# Nanobody changes at the surface of a nucleotidyltransferase domain

The target is a nucleotidyltransferase domain-containing protein from Candidatus Acidulodesulfobacterales.

Target sequence: MKSLKTLNLKDNEVQAITELKKRILQLYPDAAIVLFGSKARGDFNKDSDIDLLILLDAAVNSKVESNIISNALSNVYLKYPDNVFNILIKNENEWNHYKGNPFLKENINKEGIYI

Starting nanobody, numbered sequentially along the chain: QVQLQESGGGLVQPGGSLRLSCAASGRITKDDYRSWFRQAPGKEREFVAVASGDEGKTFYADSVQGRFTVSRDDAKNTVYLQMNSLKPEDTAVYYCAIFDKGRGGGYKFYWGQGTQVTVSS

Folding the sequences together gives this model.
């Protein structure tokens, strides 16, 4: 599995992802965070989003999403405002039985980097 | 692109009430999260309340639960914070924030300029 530091990301992006991971784990200590998309593949440009999958033991509802947005992502945007995150928040069991875009599931399984 | 205009801050005695308003200009989705945060001197900005567009749910920080009520008016692109039973520890700059879950999954967080709330004898 590739480490975040071996990817050709900007220092600002590495710092933003690291801070977000820290704050999410403070809220949900058992969370897994997976970088996917162009940043994980290495074929990104300056306008590319940071694509993250956040896997939780807890059921994912508007309360959980609000908690992550309000008490993790908001702080990261304040400190690192030039970053744009594309965040998918899923319960781990539901992810294992994901009925959405099957190409997304397959791509994350192949290219995702646990961070 | 989205501008937030806050109003309603001021000086109030302990036990008093204030109602904050925040009007958004520009287009945002109805699935957005409309929130209030606050920042006391020397402290990190902290979450106060959020109204989701989905299902109309509201969530509050423990410190304000039962005293503050967040609401939204989607037709006016406005979020409100009714603050009752105010305490000196509620003294802070209050910020409106909107978290817009854009159609492509990207997330934008928009902040207001802040309005001062002072609770003092």
């Amino acid at each position: 599995m590739k480490s975040l530091k071996t990817l050709n990301l900007k220092d600002n992006e590495v710092q933003a992802i690291t801070e977000l991971k820290k704050r999410i784990l403070q809220l949900y200590p058992d969370a897994a965070i997976v970088l996917f998309g162009s940043k994980a593949r290495g074929d990104f440009n300056k306008d590319s989003d940071i694509d993250l999958l956040i896997l939780l033991d807890a059921a994912v509802n508007s309360k959980v999403e609000s908690n992550i947005i309000s008490n993790a992502l908001s702080n990261v945007y304040l400190k690192y405002p030039d970053n744009v995150f594309n965040i998918l928040i899923k319960n781990e069991n539901e992810w294992n039985h994901y009925k959405g875009n099957p190409f997304l599931k397959e791509n994350i399984n192949k290219e995702g980097i646990y961070i | 692109q989205v501008q937030l205009q806050e109003s309603g801050g001021g000086l109030v005695q302990p036990g008093g009430s204030l109602r904050l308003s925040c009007a958004a200009s520009g287009r945002i989705t109805k699935d957005d999260y409309r929130s209030w945060f606050r920042q006391a001197p020397g402290k990190e900005r902290e979450f106060v309340a959020v109204a989701s567009g989905d299902e109309g749910k509201t969530f509050y920080a423990d410190s304000v639960q039962g005293r503050f009520t967040v609401s939204r008016d989607d037709a006016k692109n406005t979020v409100y914070l009714q603050m009752n039973s105010l305490k000196p520890e509620d003294t802070a700059v209050y910020y409106c924030a909107i978290f817009d879950k854009g159609r492509g999954g990207g997330y934008k967080f928009y902040w207001g300029q802040g309005t001062q709330v002072t609770v003092s004898s």

All structures and binding outcomes here come from computation, and none is measured.

## CDR2 and CDR3 at the target helix and strand

The first mutant changes binder phenylalanine 59 to glutamine and phenylalanine 109 to serine, and is predicted to bind far more weakly than the starting design. Originally, Phe59 in CDR2 rests on target Ser62, Lys63 and Ser66, while Phe109 in CDR3 covers Ser74 and Tyr77 further along that helical surface. No reliable pose emerges, possibly because two broad nonpolar faces are lost together.

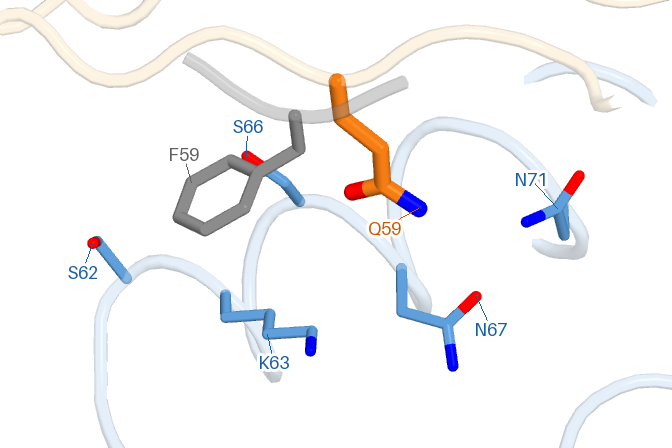
Phenylalanine 59 to glutamine near target Ser62, Lys63 and Ser66, with the old side chain gray, the new one orange and the target blue. Each close-up shows one of several predicted models, with close polar atoms joined by dashes; the text follows the consensus of the predictions, so the two can differ.

With lysine 101 to arginine and glycine 102 to arginine, both in CDR3, predicted affinity falls. Arg101 keeps the salt bridge to target Glu65, and Arg102 adds one to target Asp49 where glycine had no stable contact. These contacts do not explain the decline.

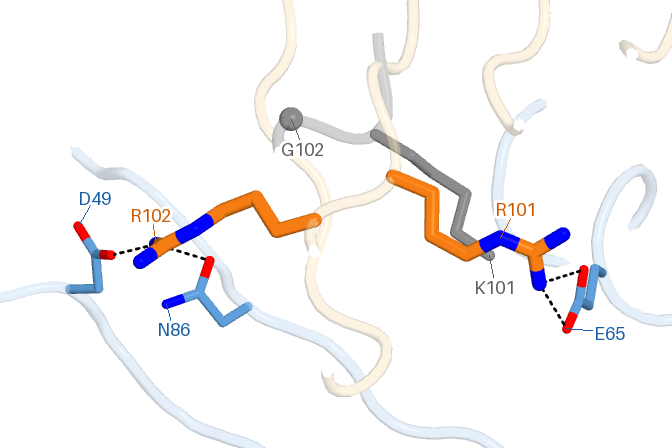
Lysine 101 and glycine 102 to arginine, with target Asp49, Glu65 and Asn86.

Changing tyrosine 107 to glycine and phenylalanine 109 to leucine leaves predicted affinity about level. Tyr107 in CDR3 lies on target Leu73 and makes backbone hydrogen bonds to Tyr77 and Phe85, whereas Gly107 bonds to Asn86 and Ile87 on the target strand. Leu109 still covers target Ser74 and Tyr77, and binder Lys108 gains a salt bridge to target Asp49. The loop appears to compensate by rearranging.

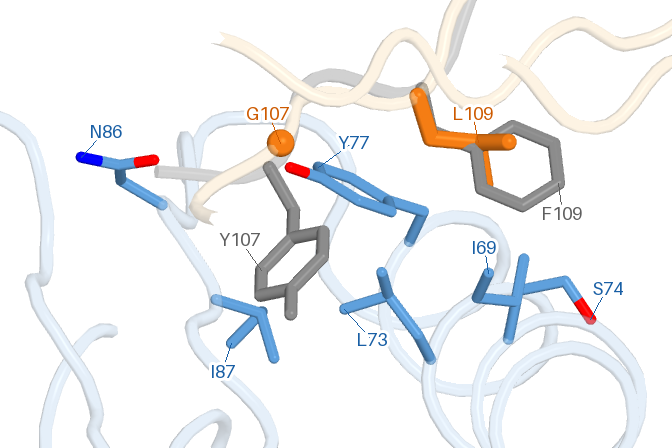
Tyrosine 107 to glycine and phenylalanine 109 to leucine near target Leu73, Tyr77 and Ile87, with the old binder laid onto the new pose.

Lysine 57 to serine with glycine 105 to methionine also scores about the same. Either residue at CDR2 position 57 only grazes target Ser62. Met105 in CDR3 reaches nonpolar target Phe36 and Leu104, beyond glycine's range, but binder Phe59 loses target Ser66.

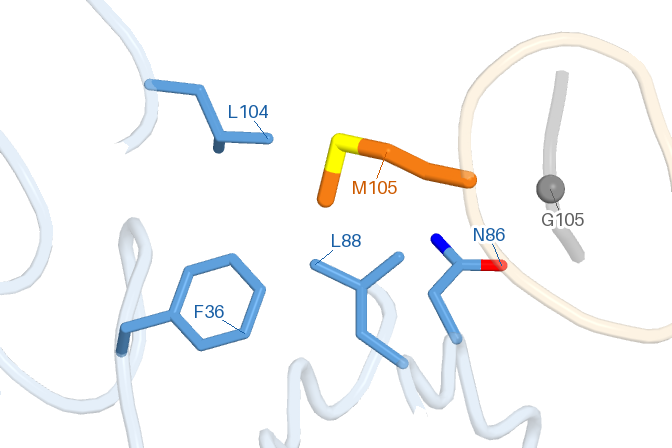
Glycine 105 to methionine, with target Phe36, Asn86, Leu88 and Leu104.

A mutant combining tyrosine 33 to serine, tyrosine 107 to phenylalanine and phenylalanine 109 to glutamate is inferior by the score. Tyr33 in CDR1 hydrogen-bonds to target Glu65 and lies against Glu65, Ser66 and Ile69; the small serine instead bonds to target Asn101 in a different pose. Phe107 moves onto target Phe36 and the strand, and Glu109 pairs with target Lys90 and Tyr98. The new contacts apparently do not make up for those lost on the helix.

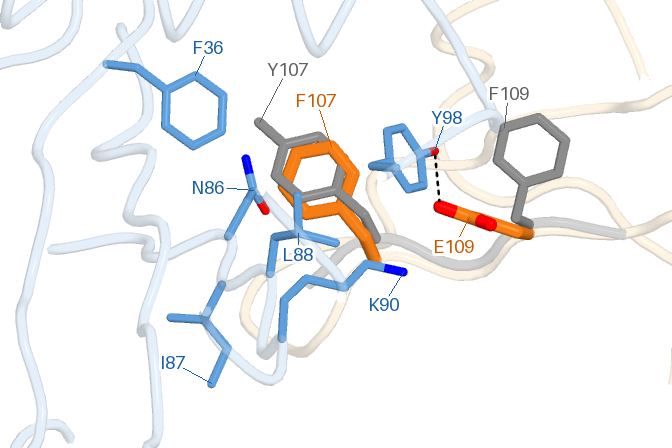
Tyrosine 107 to phenylalanine and phenylalanine 109 to glutamate near target Phe36, Leu88, Lys90 and Tyr98, with the old binder laid onto the new pose.

Predicted affinity falls sharply with lysine 57 to serine, tyrosine 107 to serine and phenylalanine 109 to glycine. The rings that covered target Leu73, Ser74 and Tyr77 are gone, and the pose is uncertain. Since Gly107 is tolerated alongside Leu109, stripping nonpolar side chains from both positions may be the difficulty.

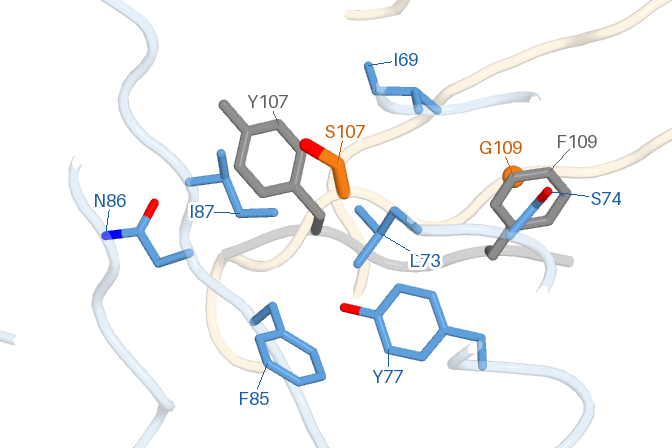
Tyrosine 107 to serine and phenylalanine 109 to glycine, with target Leu73, Ser74, Tyr77 and Phe85.

The mutant with phenylalanine 99 to arginine and phenylalanine 109 to leucine is predicted to bind much more weakly, with no dependable pose. Phe99 in CDR3 normally sits on target Ile69. Leu109 is tolerated in another combination, so suspicion falls on placing a charge against this nonpolar patch.

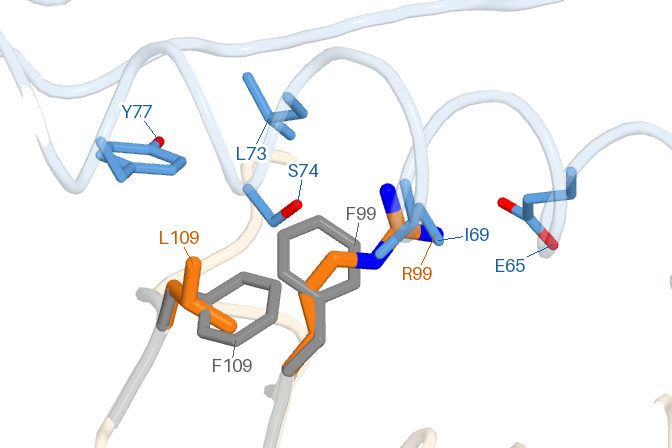
Phenylalanine 99 to arginine and phenylalanine 109 to leucine near target Ile69, Ser74 and Tyr77, with the mutant laid onto the earlier pose.

Phenylalanine 99 to leucine, glycine 105 to phenylalanine and phenylalanine 109 to valine together are far inferior by the score. Smaller side chains replace the rings on target Ile69 and Tyr77, bulk is added beside the strand, and the complex cannot be placed with confidence. Hydrophobicity alone seems insufficient without a matching shape.

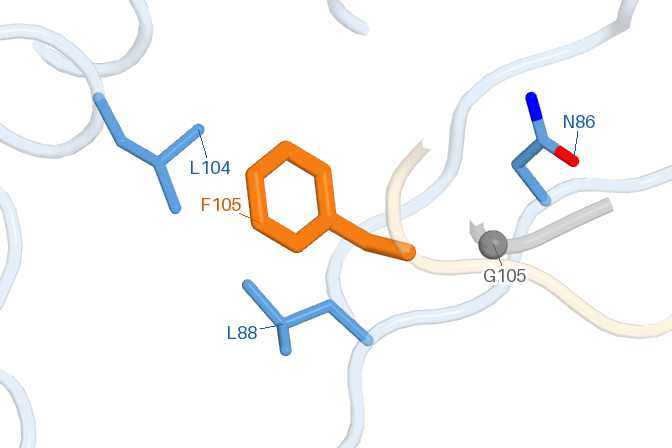
Glycine 105 to phenylalanine, with target Asn86, Leu88 and Leu104.

For lysine 101 to histidine with lysine 108 to tryptophan, predicted affinity drops steeply and no pose is reliable. Histidine is shorter and mostly neutral, a poor substitute in the salt bridge to target Glu65. Lys108 has no stable contact to lose, though a bulky tryptophan could disturb CDR3.

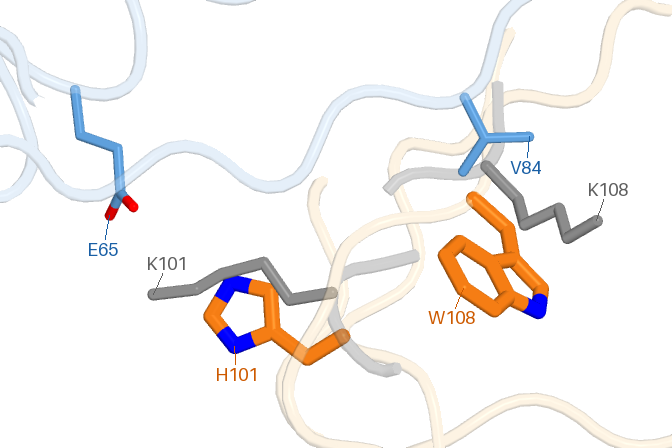
Lysine 101 to histidine and lysine 108 to tryptophan near target Glu65 and Val84, with the mutant laid onto the earlier pose.

## CDR2 and the middle of CDR3

Phenylalanine 59 to tyrosine with glycine 105 to tyrosine makes little difference to the score, so the starting sequence remains the best design so far. Tyr59 keeps the ring's contacts and adds hydrogen bonds to target Ser62 and the Lys63 backbone, while Tyr105 settles against target Asn86. Exposed hydrogen bonds may gain little because they replace bonds to water.

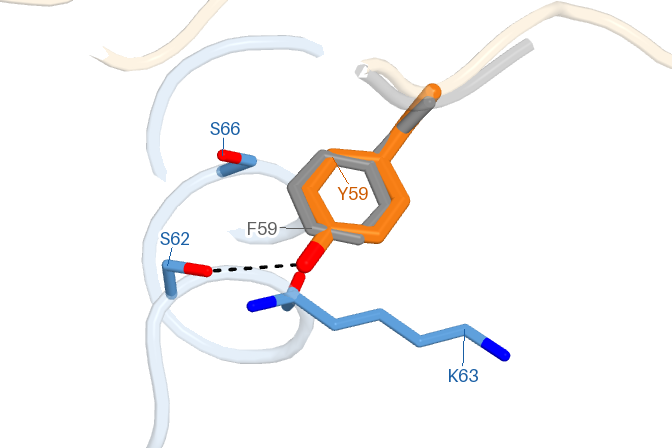
Phenylalanine 59 to tyrosine, with target Ser62, Lys63 and Ser66.

With serine 52 to valine and aspartate 54 to tyrosine, the nanobody is predicted to bind more tightly. Neither CDR2 position holds a stable target contact before or after, so the contacts leave the gain unexplained. Both changes are carried forward.

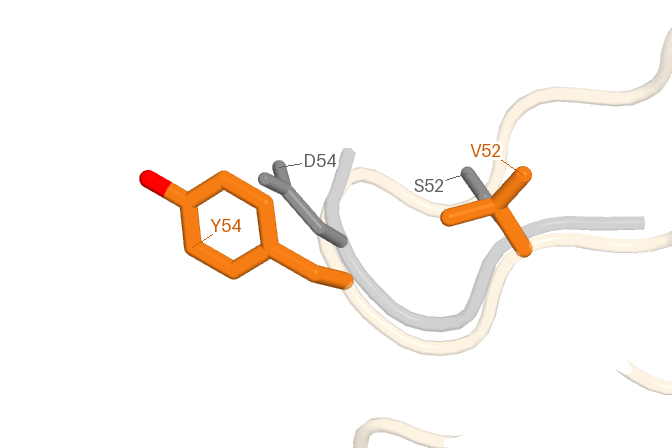
Serine 52 to valine and aspartate 54 to tyrosine, with no target residue close enough to draw.

Glycine 105 to leucine with phenylalanine 109 to methionine scores level with this new best design so far. Where glycine skims target Asn86, Leu105 forms a backbone hydrogen bond with Ile87. Met109 covers target Ser74 as well as Tyr77, suggesting that a flexible nonpolar chain can stand in for the ring.

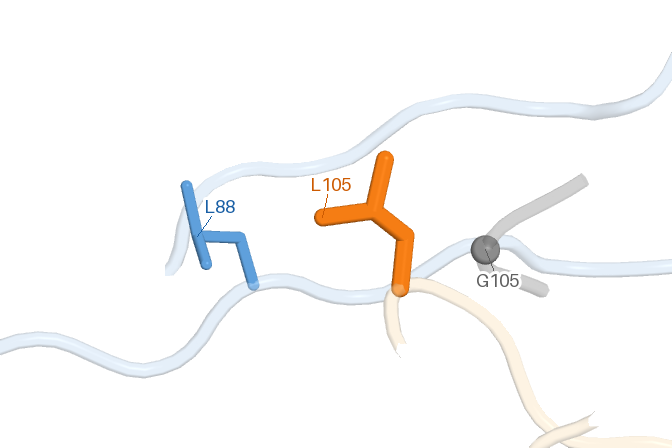
Glycine 105 to leucine near target Leu88, with the old binder laid onto the new pose.

Predicted affinity rises with glycine 105 to methionine and glycine 106 to isoleucine, and both are kept. The glycines only brush the target, but Met105 lies against target Phe36, Ile87 and Leu88, and Ile106 meets Ile69 while pairing its backbone with Ile87. Binder Tyr107 gives up its backbone bonds, and the Lys101 salt bridge, absent in the preceding design, returns. Burying nonpolar surface on both helix and strand plausibly helps. The earlier Met105 mutant is neutral, which hints at a role for Ile106 without isolating it.

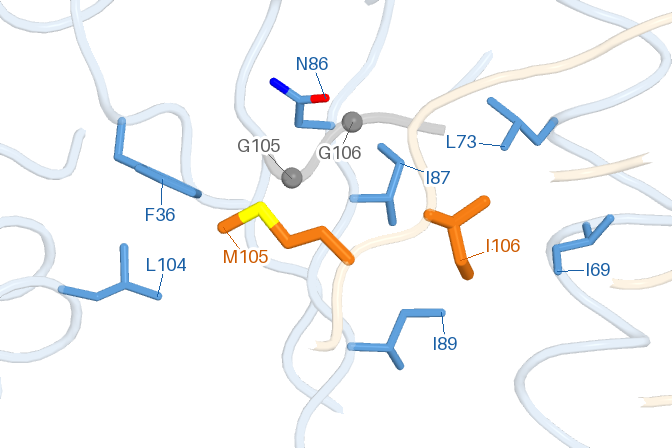
Glycine 105 to methionine and glycine 106 to isoleucine near target Phe36, Ile69 and Ile87, with the old binder laid onto the new pose.

## Binder positions 33 and 104 and other loop contacts

Tyrosine 33 to phenylalanine, glycine 104 to aspartate and tyrosine 107 to serine leave predicted affinity essentially unchanged. Phe33 stays on target Glu65 and Ile69 but loses the hydrogen bond and the Ser66 contact. In CDR3, Asp104 replaces a glancing contact with a salt bridge to target Lys90 and a hydrogen bond to Tyr98, while Ser107 loosens its hold on target Asn86.

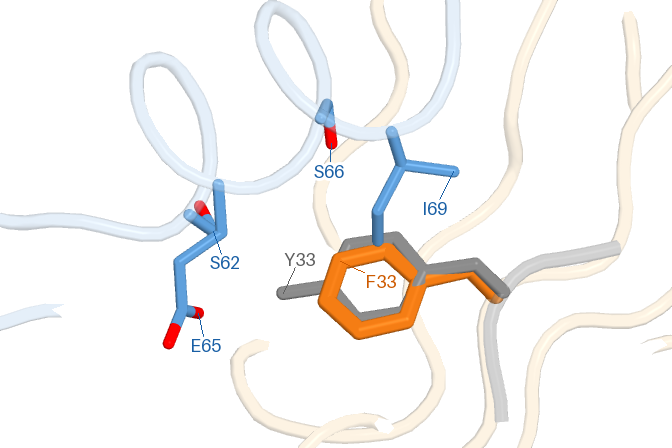
Tyrosine 33 to phenylalanine, with target Ser62, Glu65, Ser66 and Ile69.

A mutant with just tyrosine 33 to phenylalanine and glycine 104 to aspartate again scores level with the best design so far. Phe33 retains target Glu65, Ser66 and Ile69 without the hydrogen bond, and Asp104 bonds to target Tyr98. Comparison with the previous mutant suggests that the Tyr107 ring contributes little in this background.

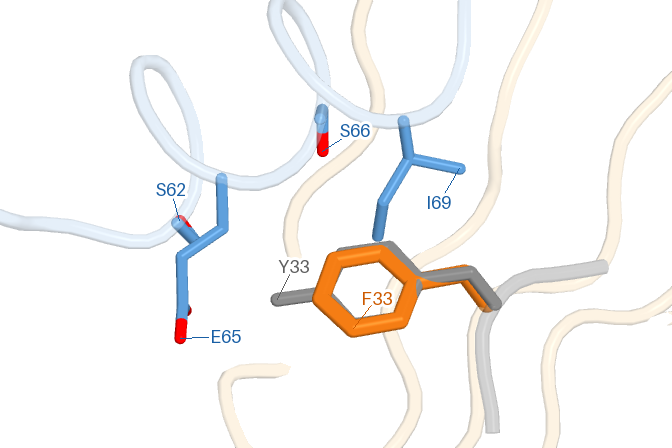
Tyrosine 33 to phenylalanine beside target Glu65, Ser66 and Ile69.

Valine 52 to alanine, lysine 57 to tyrosine and glycine 104 to lysine give a mutant predicted to bind far more weakly. Val52 by now rests on target Ser62, which alanine scarcely reaches. Tyr57 spreads over target Ser62, Lys63 and Ser66, apparently displacing binder Phe59 from the first two. Lys104 finds no stable partner, and framework Glu44 loses its salt bridge to target Arg23.

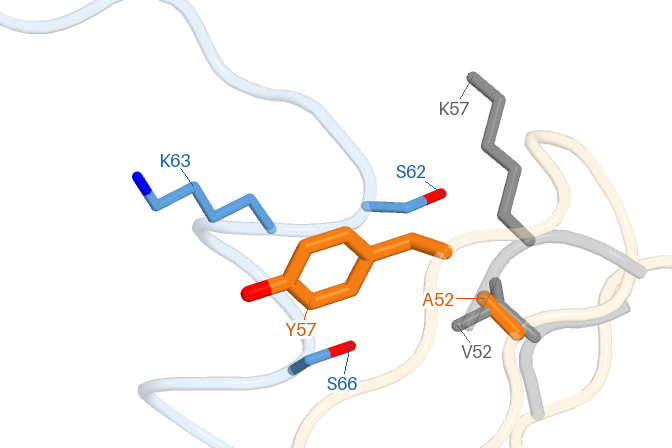
Valine 52 to alanine and lysine 57 to tyrosine, with target Ser62, Lys63 and Ser66.

The combination of tyrosine 33 to phenylalanine, phenylalanine 99 to tyrosine and phenylalanine 109 to proline is superior by the score and becomes the best design so far. Phe99 touches target Ile69 and Ser74; Tyr99 spans Ile69, Leu73 and Tyr77 and hydrogen-bonds to the side chain and backbone of Ser74. Pro109 keeps only target Tyr77, which binder Lys108 now also meets, and Phe33 stays on target Glu65 and Ile69. The compact proline may make room for Tyr99, although no single change is isolated.

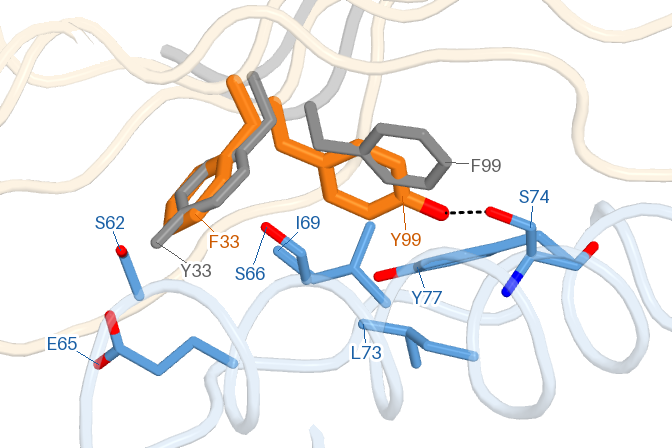
Phenylalanine 99 to tyrosine and tyrosine 33 to phenylalanine, with target Glu65, Ile69, Leu73, Ser74 and Tyr77.

With phenylalanine 33 to tyrosine and glycine 104 to aspartate, predicted affinity falls. Tyr33 restores the hydrogen bond to target Glu65 and the Ser66 contact, and Asp104 gains target Leu88 and a salt bridge to Lys90. The contacts do not account for the loss, though removing water from polar groups can cost more than their new bonds return.

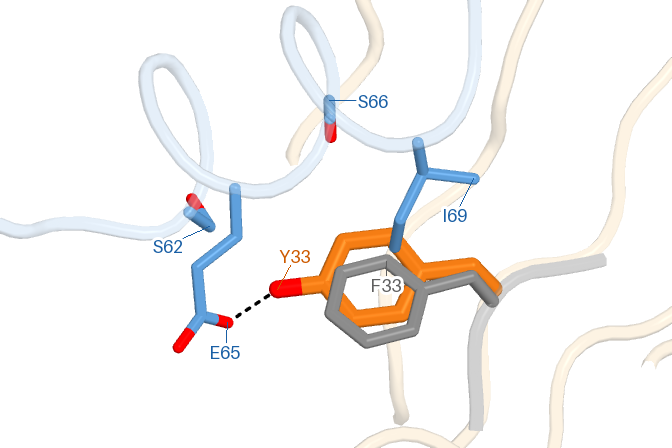
Phenylalanine 33 to tyrosine, with target Ser62, Glu65, Ser66 and Ile69.

## The interface as a whole

The best design overall carries Phe33, Val52, Tyr54, Tyr99, Met105, Ile106 and Pro109. It is predicted to bind far more tightly than the start, with a confidently modelled interface.

Final sequence: QVQLQESGGGLVQPGGSLRLSCAASGRITKDDFRSWFRQAPGKEREFVAVAVGYEGKTFYADSVQGRFTVSRDDAKNTVYLQMNSLKPEDTAVYYCAIYDKGRGMIYKPYWGQGTQVTVSS

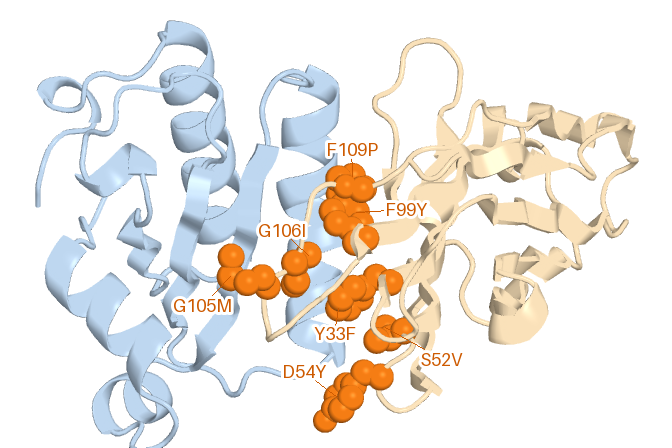
The final complex, with the target pale blue, the binder pale orange and the side chains that differ from the start as orange spheres.

The predictions favor broad, mostly nonpolar coverage of the target from Ser62 to Leu78. Aromatic rings suit binder positions 33, 59 and 99, with Tyr99 also bonding to target Ser74, and positive Lys101 complements target Glu65. Framework Phe37, Phe47, Arg45 and Trp111 cover target Ser70, Ser74 and Leu78 between them, while binder Glu44 pairs with target Arg23. Nonpolar side chains at binder 105 and 106 link the helix to target Phe36 and the strand, backed by a backbone bond to Ile87. Position 109 accepts phenylalanine, leucine, methionine or proline against target Tyr77, depending on its neighbors, and Val52 with Tyr54 is favored for unclear reasons.

The predictions disfavor combinations that put a charge at binder 99, remove the charge at 101, crowd Phe59, or place glycine or a polar residue at 109. Extra peripheral salt bridges, to target Asp49 or Lys90, bring no predicted gain in any mutant that forms them.